Scientist: The target is 7,8-dihydroneopterin aldolase from an Armatimonadota bacterium, and the binder is an 85-residue minibinder.
Target sequence: MNTSIDCLQRIEGVVPIHTDRIIIKGMQFYGHHGCTPSERKLGQQIIVDVAMSLDLSRAGESDSLRHTVNYVSVYELVRESVTENQYRLIESLAARIADSILRNFKAVNSVDVEVRKVNPPVGGIVDWVAVQMTRKREDSI
Starting design: GSERFEEIYREVREVFEDYAEPYIENVKKGRISREQFEKEMNNHLSGFLFAKGPLGKKVRELSEEERKELKDRLLELVKRKAKEQ
Colleague: Every structure here is a computed model, and every shift in binding is a prediction, not a laboratory measurement.

Scientist: The first step makes one substitution, A51S. A51 sits in a binder loop and packs against the target's Y30. How would you characterise the binding outcome?
Colleague: Unchanged binding, by the prediction, so the starting design remains the template. The model doesn't place S51 reliably enough to read its contacts. Alanine and serine are close in size, which may be why so little changes.

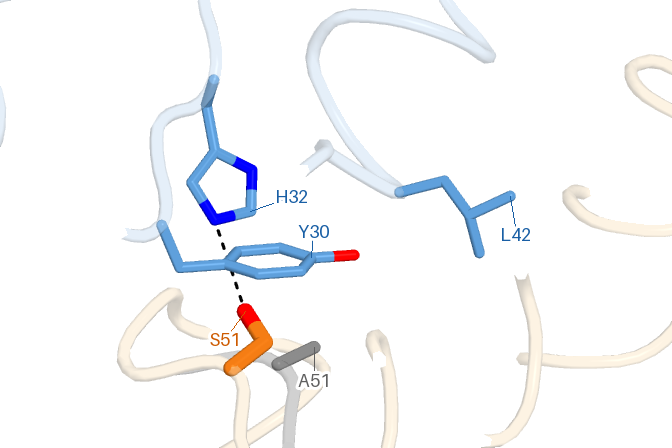
Close-up of A51S, with the old side chain in gray, the new one in orange, and target residues Y30, H32 and L42 in blue. Throughout, dashed lines are the polar contacts of just the one model drawn; the text goes by what most predictions agree on, which may be fewer bonds.

Scientist: Next door in the same loop, K52 only grazes the target's Y30 and H32. The substitution is K52Y. Would it impair recognition of the target?
Colleague: True, recognition is predicted to be impaired, and K52 stays. No dependable contacts can be assigned to Y52. Perhaps a bulky ring is harder to accommodate here than lysine's flexible chain, but that is only an inference.

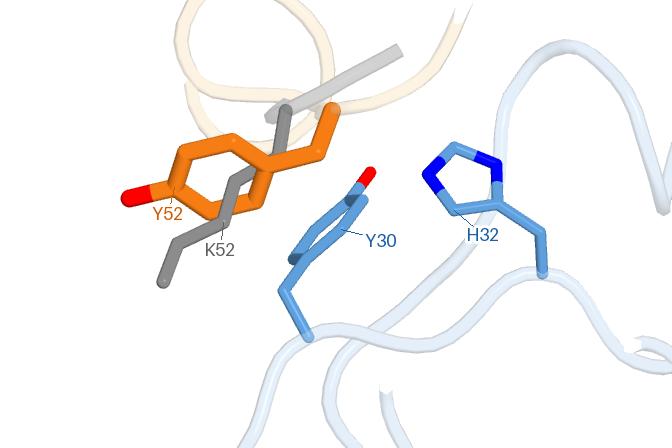
Close-up of K52Y beside target residues Y30 and H32.

Scientist: This step pairs Q36N with G53N. Q36, on the binder's helix 2, packs on the target's I125; G53, in the loop, lies lightly against H32. Is the variant a tighter or a looser binder than the template?
Colleague: Looser, the model predicts, so neither substitution is kept. Both new asparagines are poorly defined in the model. N36 is shorter than glutamine and may cover I125 less well, but with two changes made together, the loss can't be pinned on either.

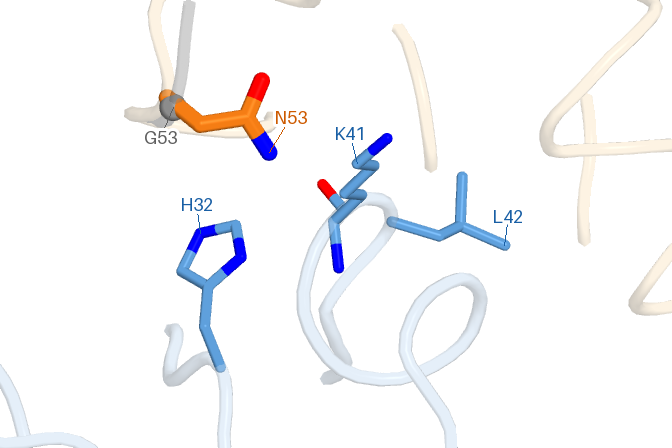
Close-up of G53N, laid onto the earlier design's pose, with target residues H32, K41 and L42.

Scientist: Now H44Y. H44 is on helix 2, where it hydrogen-bonds to the target's N119 and packs against it. What is the consequence for target engagement?
Colleague: Probably stronger engagement, and H44Y enters the template. Y44 gives up the hydrogen bond but still packs on N119 and adds L42. The likely reason is tyrosine's larger aromatic surface, which suits a greasy leucine. Elsewhere, D18 shifts from S38 to P37, Y19 lets go of L42, F50 packs on Y30, and the backbone of G47 hydrogen-bonds to Y30.

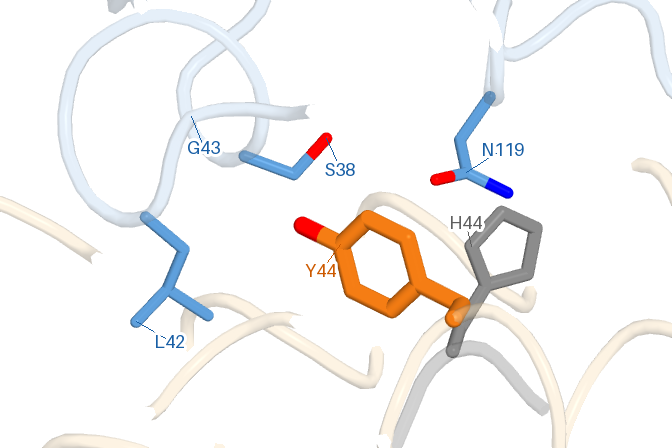
Close-up of H44Y with target residues S38, L42, G43 and N119.

Scientist: Over on helix 1, V15 packs on the target's S38, K41 and L42. The substitution is V15Y. How does it change affinity for the target?
Colleague: It probably raises it, and by a large margin, so V15Y joins H44Y in the template. Y15 packs on P37, K41 and L42, no longer on S38. A broad aromatic ring probably covers this patch better than valine's small side chain. The side chain of Y44 also gains a hydrogen bond to the backbone of G43. That outcome comes despite some losses around the loop: G47's bond to Y30, A51's contact with L42 and K52's with H32.

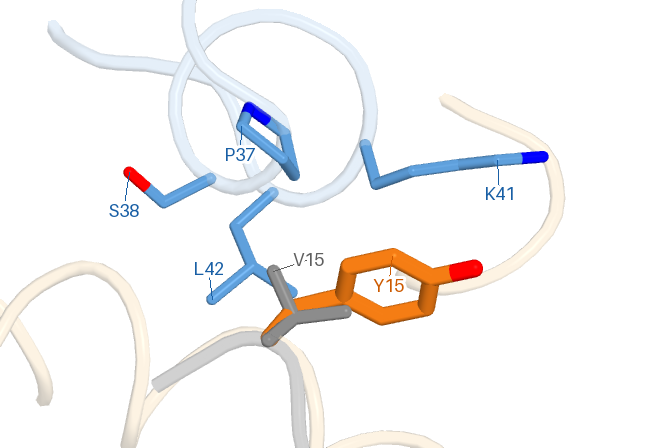
Close-up of V15Y with target residues P37, S38, K41 and L42.

Scientist: The next step combines D18N and F48H. D18, on helix 1, packs on the target's P37 and hydrogen-bonds to the backbone of S38. F48, on helix 2, packs on L42. Would this pair count as affinity-maturing?
Colleague: No, it is predicted to erode affinity severely, and the template keeps D18 and F48. N18 holds its earlier contacts and even adds some to S38. H48, though, leaves L42 and packs on Y30, while Y44 loses its bond to G43. Swapping a greasy ring for a more polar one beside L42 may contribute, but the pair was never split, so D18N can't be cleared.

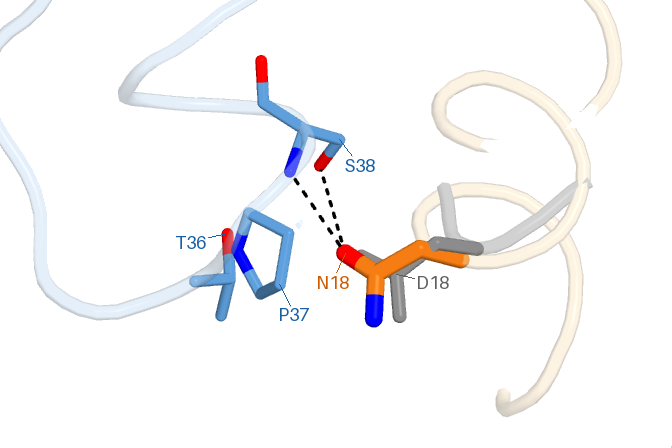
Close-up of D18N with target residues T36, P37 and S38.

Scientist: Then E40D with Y44N, both on helix 2. E40 lightly touches the target's N119 and I125. Y44 packs on L42 and N119 and bonds to the backbone of G43. What is the binding outcome?
Colleague: Badly impaired binding, according to the prediction, so both original residues stay. Neither D40 nor N44 has a trustworthy position. Asparagine has no aromatic ring to lay against L42, which is a plausible cause, though E40D could share the blame.

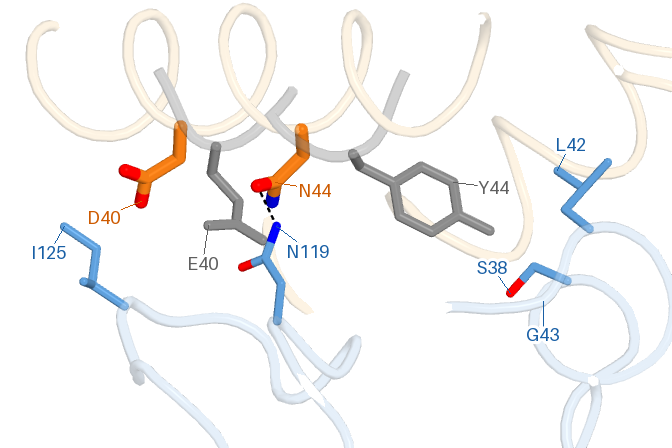
Close-up of Y44N and E40D with target residues S38, L42, G43, N119 and I125.

Scientist: Here E40D returns, this time with Q36E. Q36 packs on I125, and E40 still makes only light contact with N119 and I125. Would the pair impair recognition?
Colleague: True, the model expects weaker recognition, and the pair is dropped. The contacts don't explain it well. E36 still packs on I125, and D40 now hydrogen-bonds to N119 and packs on I125, as does the binder's I32. The one visible loss is Y19's packing on N119.

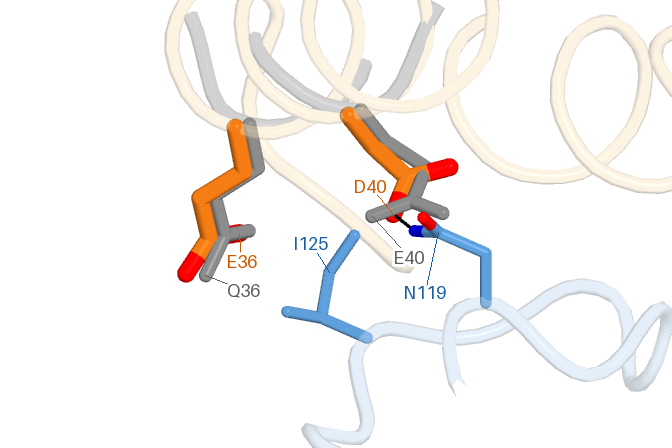
Close-up of E40D and Q36E with target residues N119 and I125.

Scientist: I32 itself is next, with I32N. It lies in a binder loop and brushes the target's G123, G124 and I125. Tighter or looser than the template?
Colleague: Neither; predicted affinity matches the template, which stays as it was. N32's side chain hydrogen-bonds to the backbone of G123, and it packs on I125. The new polar contact may simply offset the greasy surface given up. Small shifts in Y23, G47 and A51 come along with it.

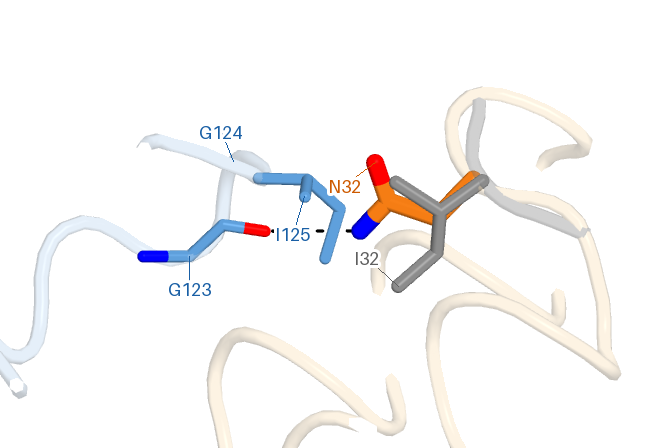
Close-up of I32N with target residues G123, G124 and I125.

Scientist: Y23, on helix 1, packs on the target's P121, G123 and G124, and its side chain hydrogen-bonds to the backbone of P120. The substitution is Y23H. What does it do to engagement?
Colleague: It probably makes engagement much weaker, so Y23 is retained. H23 still packs on P121 and G123, but its hydrogen bond moves from the backbone of P120 to that of G124. Histidine's smaller, more polar ring may fill this site less well. Y44 also loses its packing on N119.

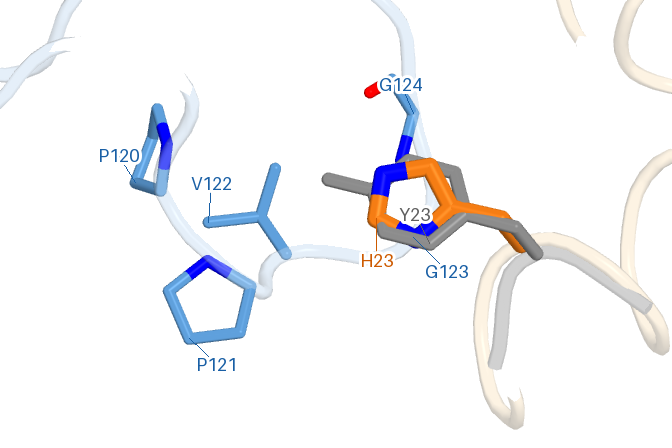
Close-up of Y23H with target residues P120, P121, V122, G123 and G124.

Scientist: This step joins E14P and F48V. E14, on helix 1, has no steady contact with the target; F48 packs on L42. How does affinity change?
Colleague: It probably rises, and both substitutions enter the template alongside H44Y and V15Y. P14 still touches nothing steadily, and V48 still packs on L42. The new feature is E11, which packs on the target's K41 and forms a salt bridge with it, a natural pairing of opposite charges. Y44 loses its bond to G43. Which substitution helps, or whether both do, can't be told from this pair.

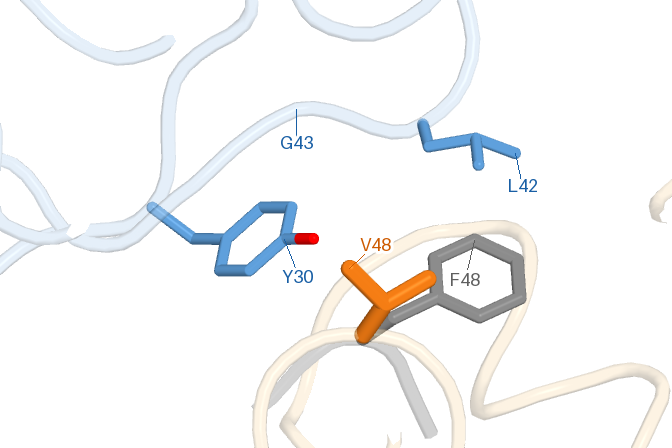
Close-up of F48V with target residues Y30, L42 and G43.

Scientist: Back to helix 2, with Q36I and E40V together. Q36 and E40 both pack on the target's I125. Is this an affinity-maturing change?
Colleague: No, the prediction has it eroding affinity, so neither is adopted. I36 keeps its place on I125, but V40 hardly reaches it, perhaps because valine is shorter than glutamate. Y19 also comes away from N119. The two effects can't be separated.

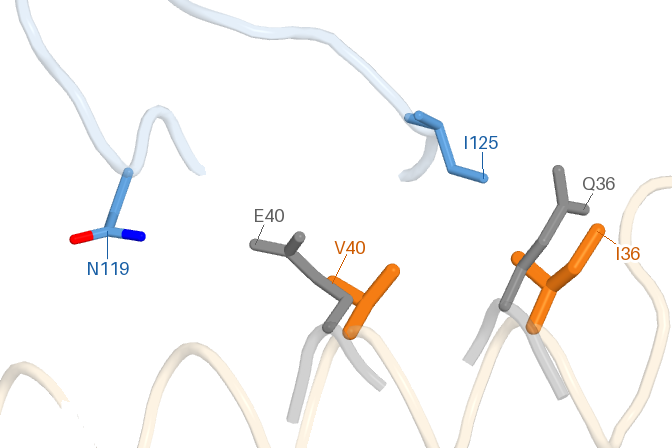
Close-up of E40V and Q36I with target residues N119 and I125.

Scientist: Y19 is now changed directly, as Y19S. On helix 1, it packs on the target's N119 and P121. What is the binding outcome?
Colleague: Strongly impaired binding, on the model's estimate, and Y19 stays. S19 has no well-defined contacts. Serine is small and lacks an aromatic ring, so it probably can't replace tyrosine's packing surface. As the only substitution in this step, it carries the predicted loss alone.

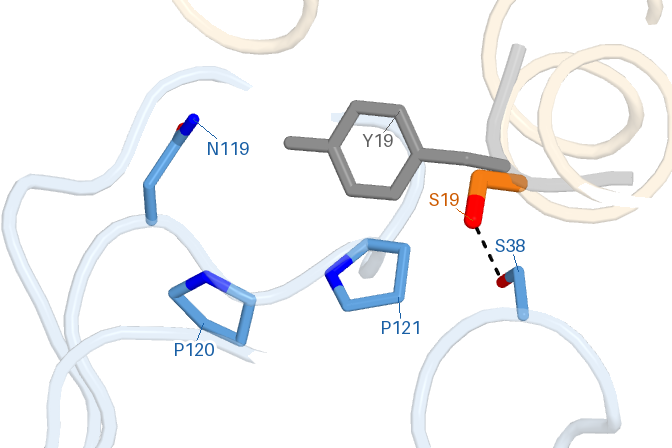
Close-up of Y19S with target residues S38, N119, P120 and P121.

Scientist: Next, N26L and V48I. N26, on helix 1, uses its side chain to hydrogen-bond to the backbone of G123; V48 packs on L42. Would the pair impair recognition?
Colleague: True, and the predicted impairment is large; the template is untouched. I48 still packs on L42, while L26 merely skims G123 and G124. Leucine can't make the side-chain hydrogen bond that asparagine did, which is a likely factor. E11 also loses its contacts with K41, and Y23 swaps its P120 bond for one to G124, so the cause remains shared.

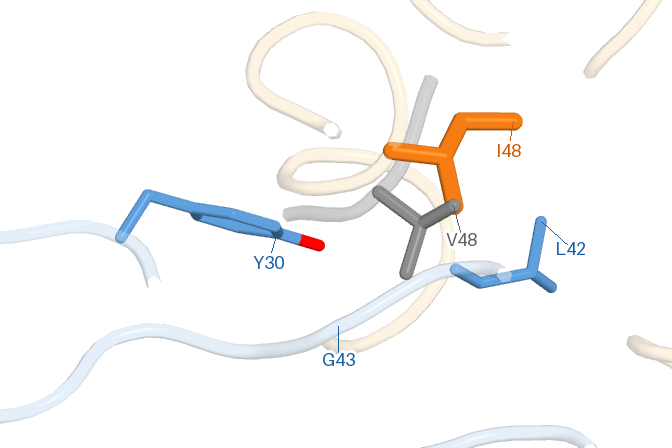
Close-up of V48I with target residues Y30, L42 and G43.

Scientist: Now E11W with Y23R, both on helix 1. E11 packs on K41 and forms the salt bridge with it. Y23 packs on P121, G123 and G124 and bonds to the backbone of P120. Tighter or looser?
Colleague: Much looser, by the prediction, so both stay as they were. W11 packs on L42 but gives up the salt bridge. R23 keeps the bond to P120 and loses all the packing, as might be expected when a charged chain replaces an aromatic ring. Since Y23H alone is also predicted to be costly, Y23R is a reasonable suspect, though E11W isn't ruled out.

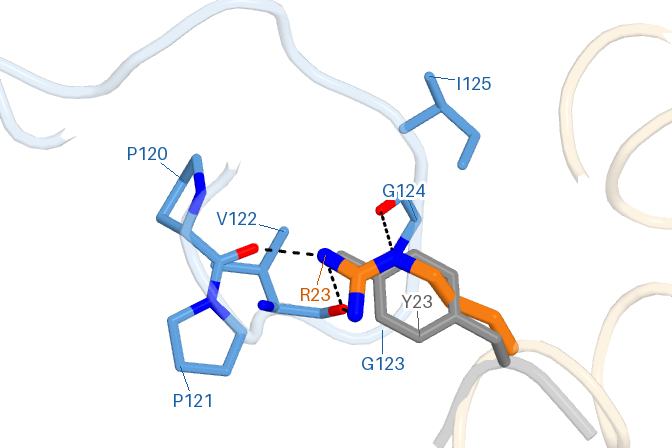
Close-up of Y23R with target residues P120, P121, V122, G123, G124 and I125.

Scientist: And G53Y? G53, in the loop, sits lightly against the target's Y30.
Colleague: Probably weaker engagement, so the glycine remains. Y53 touches Y30 no more firmly than glycine did. L55 gains packing on L42 and E40 loses its contact with I125, but those shifts don't clearly account for the result.

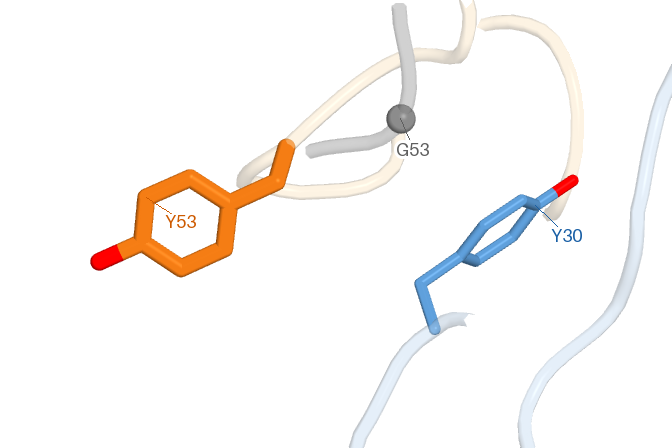
Close-up of G53Y with target residue Y30.

Scientist: So which design comes out on top?
Colleague: The template carrying V15Y, H44Y, E14P and F48V. It is predicted to bind far better than the starting design, with a confidently modelled interface.
Best design: GSERFEEIYREVRPYFEDYAEPYIENVKKGRISREQFEKEMNNYLSGVLFAKGPLGKKVRELSEEERKELKDRLLELVKRKAKEQ

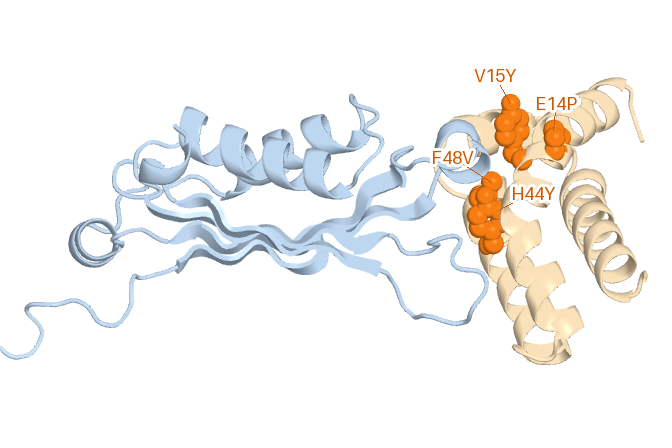
The whole final complex, with the target in pale blue, the binder in pale orange, and the side chains that differ from the start as orange spheres.

Scientist: What does this target want from a binder, then?
Colleague: Above all, the predictions favor tyrosines on helix 1. Y15 covers P37, K41 and L42; Y19 packs on N119 and P121; Y23 packs on P121, G123 and G124 while bonding to the backbone of P120. Serine at 19 and histidine at 23 are each predicted to be very costly on their own.

Scientist: And helix 2?
Colleague: Position 44 favors tyrosine over histidine, facing L42 and N119. Position 48 seems to want a greasy side chain against L42. Phenylalanine and valine both appear in favorable designs, while histidine and isoleucine appear only in losing pairs, so their own effects are unknown. Keeping Q36 and E40 near I125 looks prudent: every pair that altered them is predicted to be worse, though none was tested alone.

Scientist: What about the polar contacts?
Colleague: Keep N26 for its bond to the backbone of G123, and E11 for its salt bridge with K41. D18 bonds to S38 and packs on P37, so it is worth keeping too. The evidence for all three comes from paired substitutions, so hold it loosely.

Scientist: And what should a designer avoid?
Colleague: Trading the helix 1 tyrosines for small or more polar residues, and putting tyrosine at loop positions 52 or 53, where it is predicted to weaken binding. Positions 51 and 32 look more forgiving: A51S and I32N both leave predicted affinity about level.